The target is a biotin/lipoyl-containing protein from Desulfobacterales, or possibly one domain of it.

Target sequence: PKAPSAAPKAAVAAPRPVSAVGTGTVAAPIPGLILKINVAVGDTVTAGQTVAIMEAMKMENNLTCAVSGVVQEIRVQKGSEVATGDVIMIIA

Starting antibody Fv: VH: EVKLVESGGGLVKPGGSLKLSCAASGFTLSDHSMSWIRQTPEKRLEWVATIFARSSNAYYPDSVKGRFTISKDNARNTLYLQMSSLRSGDTALYYCTRRGKYELAIDVWGQGTTVTVSS VL: DVLMTQTPLSLPVSLGDQASISCRSSQSLVDSDGDNYLEWYLQKPGQSPKLLIYKGSNRFSGVPDRFSGSGSGTDFTLKISRVEAEDLGVYYCFQSFHFPKTFGSGTKLEIK

The site spans strands and loops of the target. It offers nonpolar surface at P31, L33, L35, V82 and A83, acidic groups at E55, E81 and D86, and positive charges at K58 and K78. Binder residues are marked VH or VL and numbered sequentially along each chain. All structures and outcomes here are computed predictions, unverified by measurement.

## Trial 1: VL S32G and F99R

Together, VL S32G and VL F99R are expected to weaken the complex greatly. VL S32 only grazes target E60, while VL F99 rests against target G32 and E81. The variant cannot be placed reliably. Trading the ring for a charge may be the greater cost, but the changes are not tested separately.

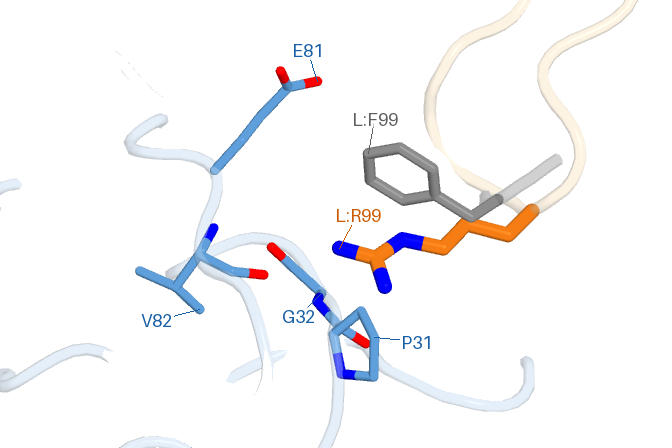
VL F99R overlaid on the earlier pose near target P31, G32 and E81, with the old side chain gray, the new one orange and target residues blue. Only one of the repeated predictions is pictured each time, with dashes for its possible hydrogen bonds; the text follows the consensus of the predictions, so the two can differ.

## Trial 2: VH R99P

Following VH R99P, the binder is predicted to bind far less tightly. The arginine lies against target E81, forms a salt bridge with it and hydrogen-bonds to the backbone of target G79. Proline offers neither charge nor a donor, which probably explains why no dependable binding arrangement emerges.

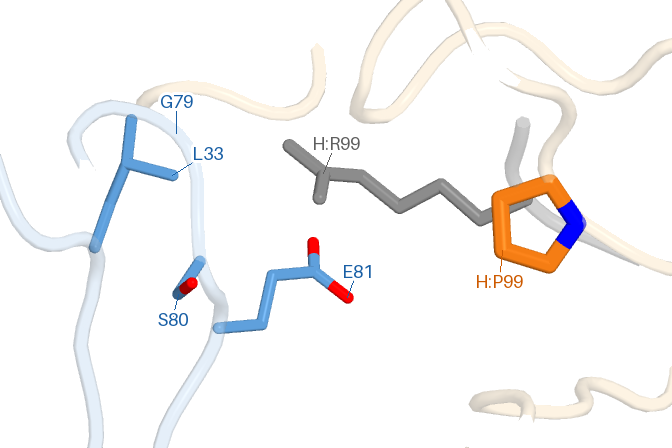
VH R99P overlaid on the earlier pose near target G79, S80 and E81.

## Trial 3: VL D31Q

VL D31Q brings a large predicted loss of affinity. The aspartate forms a salt bridge with target K78, and the variant's placement is uncertain. Glutamine is polar but neutral and longer, suggesting that polarity alone is not enough here.

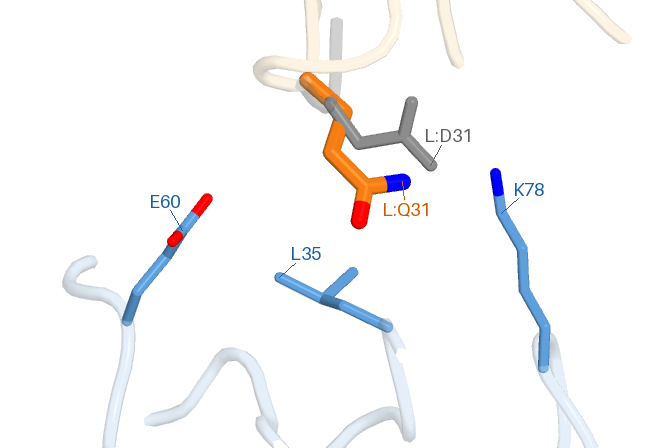
VL D31Q overlaid on the earlier pose near target L35, E60 and K78.

## Trial 4: VL H98Y

Computed binding strength for VL H98Y seems about level with the working design, so the change is not kept. Like histidine, tyrosine lies against target E55 and K58. The hydrogen bond to E55 disappears, as does the packing of VL F99 against target E81, apparently at little net cost.

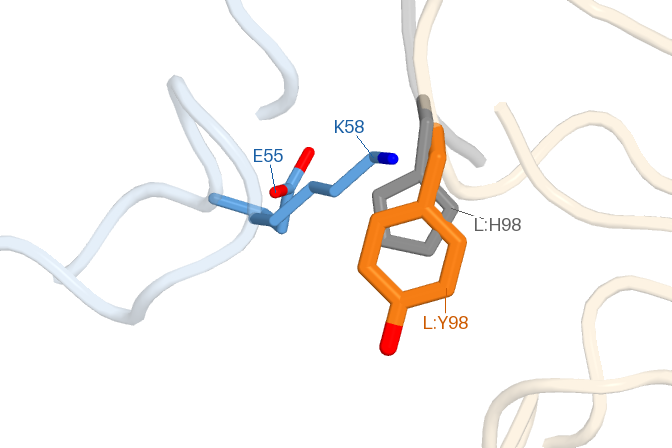
VL H98Y beside target E55 and K58.

## Trial 5: VL Y37R

Following VL Y37R, the binder binds far more weakly in the prediction. Tyrosine covers target L33, whereas the variant has no well-defined position. A charged side chain is plausibly a poorer partner for leucine than an aromatic face.

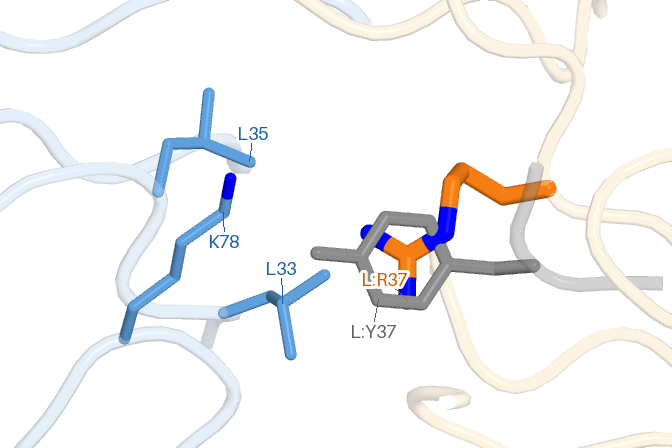
VL Y37R beside target L33, L35 and K78.

## Trial 6: VH F52G and N57E

VH F52G with VH N57E is expected to weaken the complex severely. VH F52 lies across target E81, V82 and A83. VH N57 touches target A83 and hydrogen-bonds to target D86 and the T84 backbone. The new contacts are uncertain. Glycine removes packing surface and glutamate may repel D86, so either could be responsible.

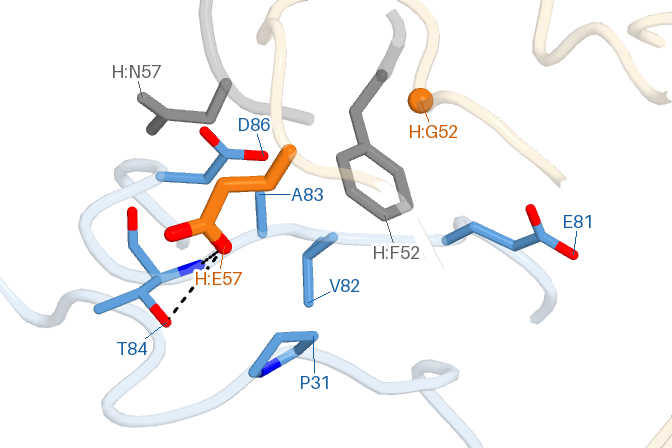
VH F52G and N57E beside target E81, V82, A83, T84 and D86.

## Trial 7: VL H98N

After VL H98N, the binder is predicted to hold the target much less tightly. No reliable arrangement replaces the histidine's contacts with target E55 and K58. Since tyrosine is tolerated without the hydrogen bond, a ring's packing surface may matter more here than hydrogen bonding.

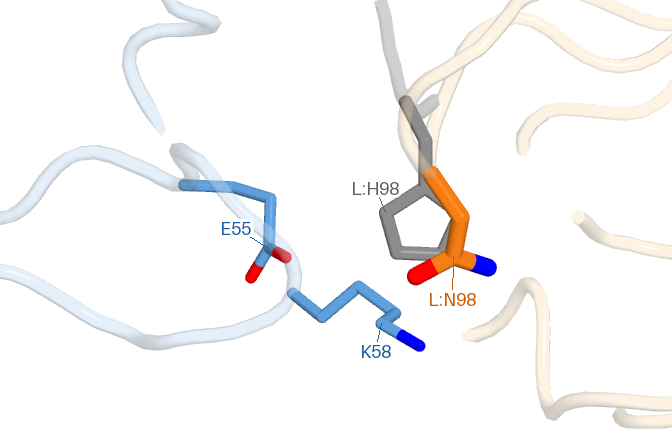
VL H98N beside target E55 and K58.

## Trial 8: VH S33W and N57I

VH S33W with VH N57I carries a large computed loss of affinity. The serine hydrogen-bonds to target E81, and the asparagine to target T84 and D86. The variant's fit is unresolved. Tryptophan may crowd the interface and isoleucine's side chain cannot hydrogen-bond, but their effects cannot be separated.

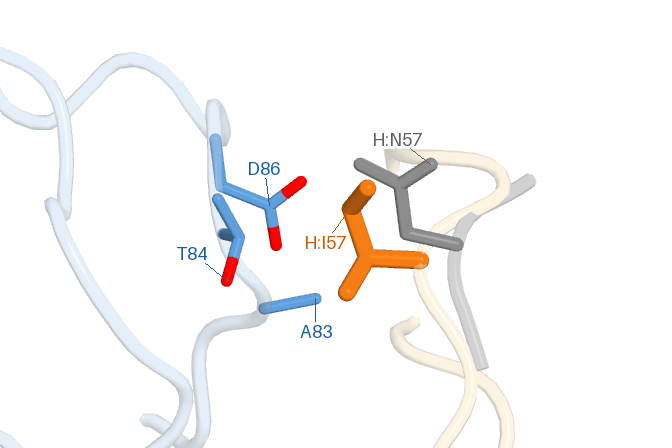
VH N57I overlaid on the earlier pose near target A83, T84 and D86.

## Trial 9: VL K101R

Modelled binding strength for VL K101R seems far below that of the working design. Lysine forms a salt bridge with target E81. Arginine keeps the charge, yet the variant cannot be positioned with confidence. Its broader end group may fit poorly among the residues surrounding E81.

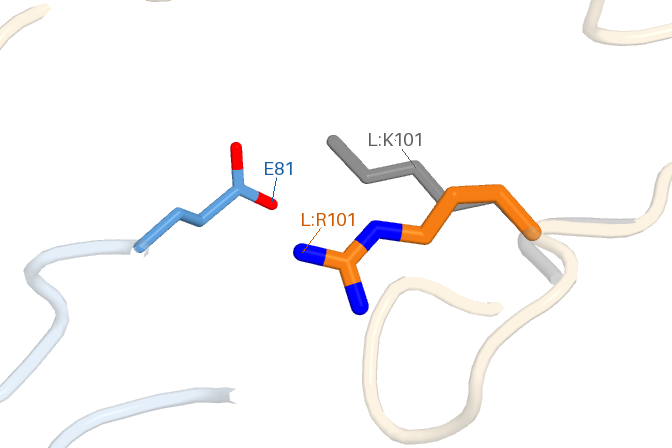
VL K101R overlaid on the earlier pose near target E81.

## Trial 10: VH I106D

Following VH I106D, predicted binding is much weaker. The isoleucine has no consistent contact with the target and the variant has no reliable placement, so contacts do not explain this. A new charge might disturb the shape of CDR-H3.

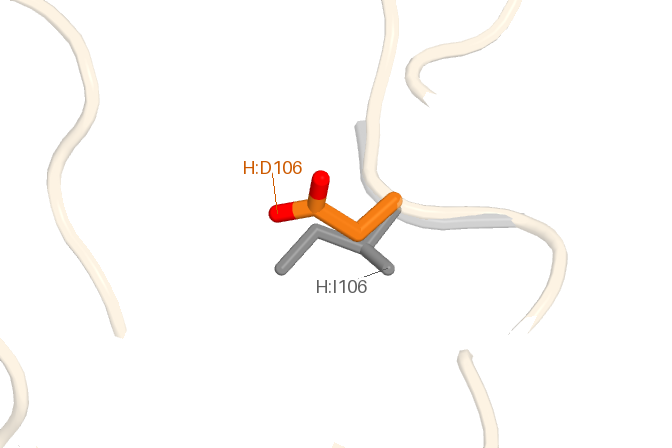
VH I106D overlaid on the earlier pose, with no target residue close enough to draw.

## Trial 11: VH T50S and VL Q27D

VH T50S with VL Q27D is expected to strengthen the complex. VL D27 keeps glutamine's packing against target K58 and adds a salt bridge to it. VH S50 loses threonine's faint touch on target E81, and VL H98 stops packing against target E55. The charge pair is a plausible source of the gain, though neither change is tested alone. Both enter the working design, until now the starting sequence.

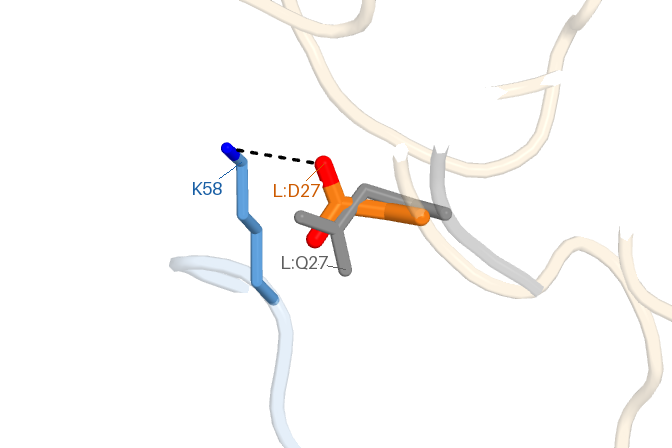
VL Q27D beside target K58.

## Trial 12: VL D35G

With VL D35G, the binder is predicted to bind far less tightly than the updated working design. Glycine removes the carboxylate that pairs with target K78, and the binding geometry becomes uncertain. Added loop flexibility may compound the lost attraction.

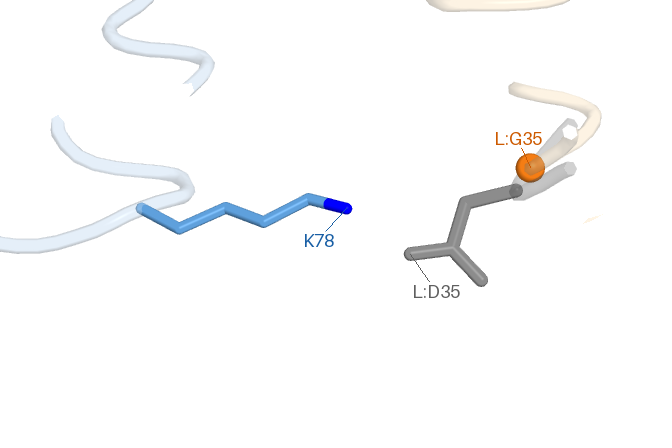
VL D35G overlaid on the earlier pose near target K78.

## Trial 13: VL D31F

For VL D31F, the prediction is a steep loss of affinity. Phenylalanine cannot reproduce the salt bridge to target K78, and no convincing complex emerges. Both polar and aromatic neutral replacements fare badly, which points to a need for the charge.

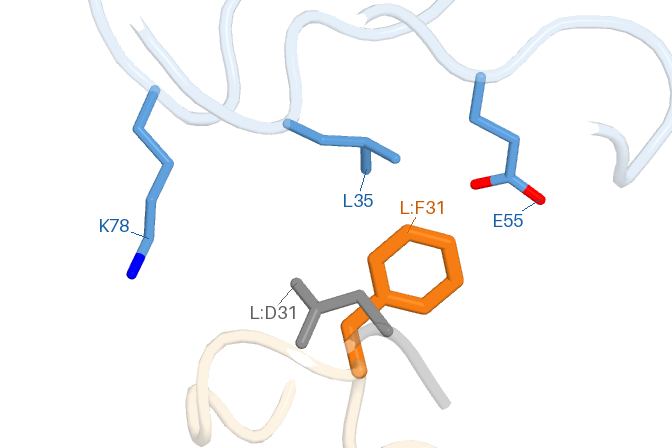
VL D31F beside target L35, E55 and K78.

## Trial 14: VL D33E

Predicted binding strength for VL D33E seems roughly unchanged. Glutamate preserves the salt bridge to target K78, suggesting that this position has room for a longer acid. The working design keeps aspartate.

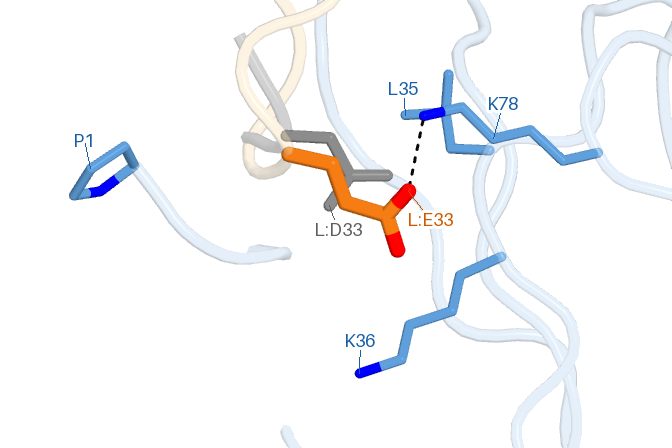
VL D33E beside target L35, K36 and K78.

## Trial 15: VH F52P

Following VH F52P, the modelled binder binds far more strongly. Proline meets target E81, V82 and A83, just as phenylalanine does. Nearby, VH Y59 gains a hydrogen bond to target E81 and packing against target A83, while VH N57 loses its A83 contact. The compact, rigid ring may let CDR-H2 settle more favorably against the site. The change is carried forward.

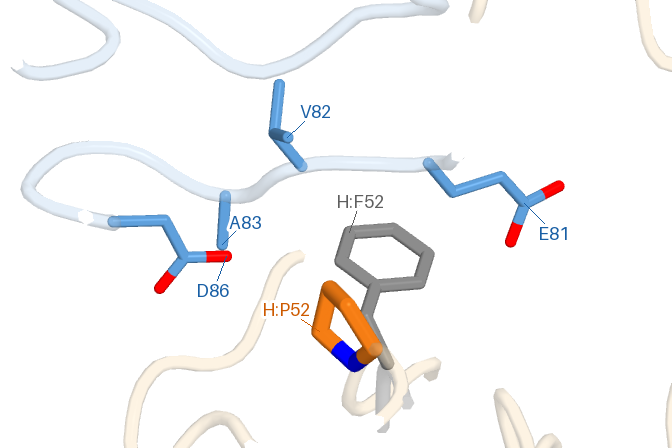
VH F52P beside target E81, V82, A83 and D86.

## Trial 16: VH Y59F

VH Y59F is expected to strengthen the complex. The ring stays against target P31 and A83, and packing against target E81 replaces the hydrogen bond to it. The hydroxyl may be dispensable because E81 has other polar partners, and burying a hydroxyl carries a desolvation cost. The change joins the working design.

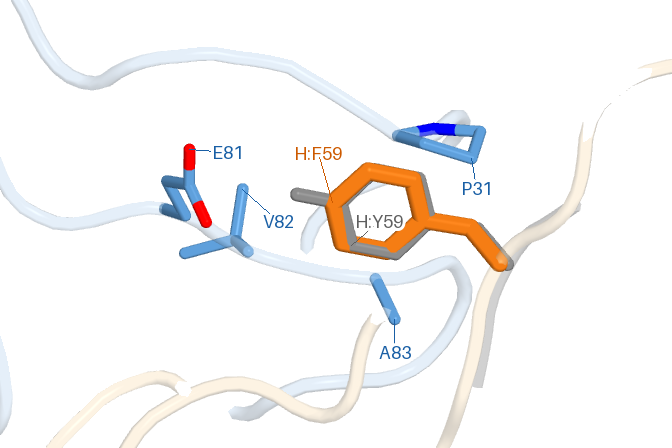
VH Y59F beside target P31, E81, V82 and A83.

## Trial 17: VL Y37R

Following VL Y37R in the current working design, binding is predicted to be much looser. Arginine retains tyrosine's contact with target L33 but brings its positive charge close to target K78. VL D33 also gains packing against K78. Repulsion between like charges could explain both this result and trial 5.

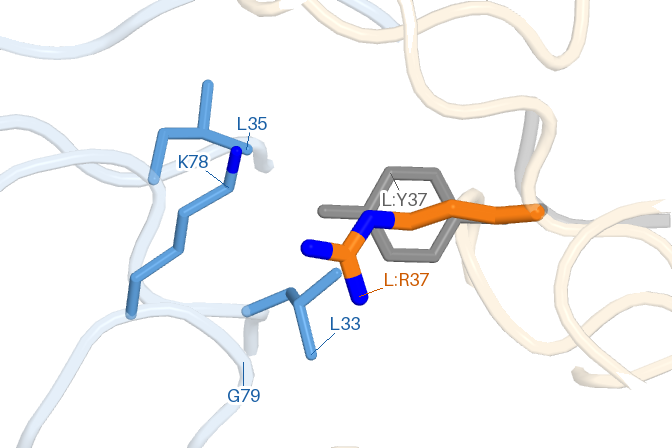
VL Y37R beside target L33, L35, K78 and G79.

## Trial 18: VL D35E and Y37H

VL D35E with VL Y37H gives a large predicted drop in affinity. At VL 35, the salt bridge to target K78 dwindles to a glancing contact, as does the packing of VL 37 against target L33. The longer acid may be misaligned and the smaller ring may fall short, but neither change is isolated.

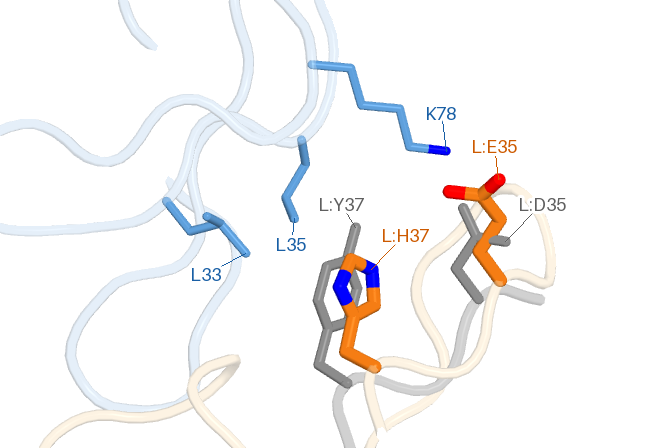
VL D35E and Y37H beside target L33, L35 and K78.

## The resulting design

The best design comes from trial 16 and carries VH T50S, F52P and Y59F with VL Q27D. It is predicted to bind far better than the start, through a confidently modelled interface.

Final sequence: VH: EVKLVESGGGLVKPGGSLKLSCAASGFTLSDHSMSWIRQTPEKRLEWVASIPARSSNAFYPDSVKGRFTISKDNARNTLYLQMSSLRSGDTALYYCTRRGKYELAIDVWGQGTTVTVSS VL: DVLMTQTPLSLPVSLGDQASISCRSSDSLVDSDGDNYLEWYLQKPGQSPKLLIYKGSNRFSGVPDRFSGSGSGTDFTLKISRVEAEDLGVYYCFQSFHFPKTFGSGTKLEIK

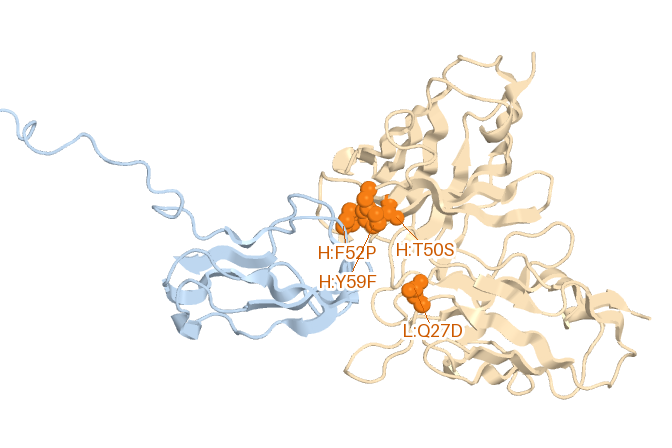
The final complex, with the target pale blue, the binder pale orange and side chains that differ from the start as orange spheres.

The predictions favor complementary charges in closely fitted positions. Target K78 is best met by acids at VL 31, 33 and 35, with glutamate tolerated at VL 33, and target K58 pairs with VL D27. Target E81 takes VH R99 and VL K101, supported by VH S33. Small polar side chains at VH 55 and 57 hydrogen-bond to target D86.

Around these contacts, the predictions favor rings: proline at VH 52, phenylalanine at VH 59, tyrosine at VL 37, and histidine or tyrosine at VL 98, alongside the retained VL F97 and F99. They disfavor removing the acids around target K78, placing a positive charge beside it, replacing the basic partners of target E81 (even lysine with arginine), and putting an acid in place of the nonpolar VH I106.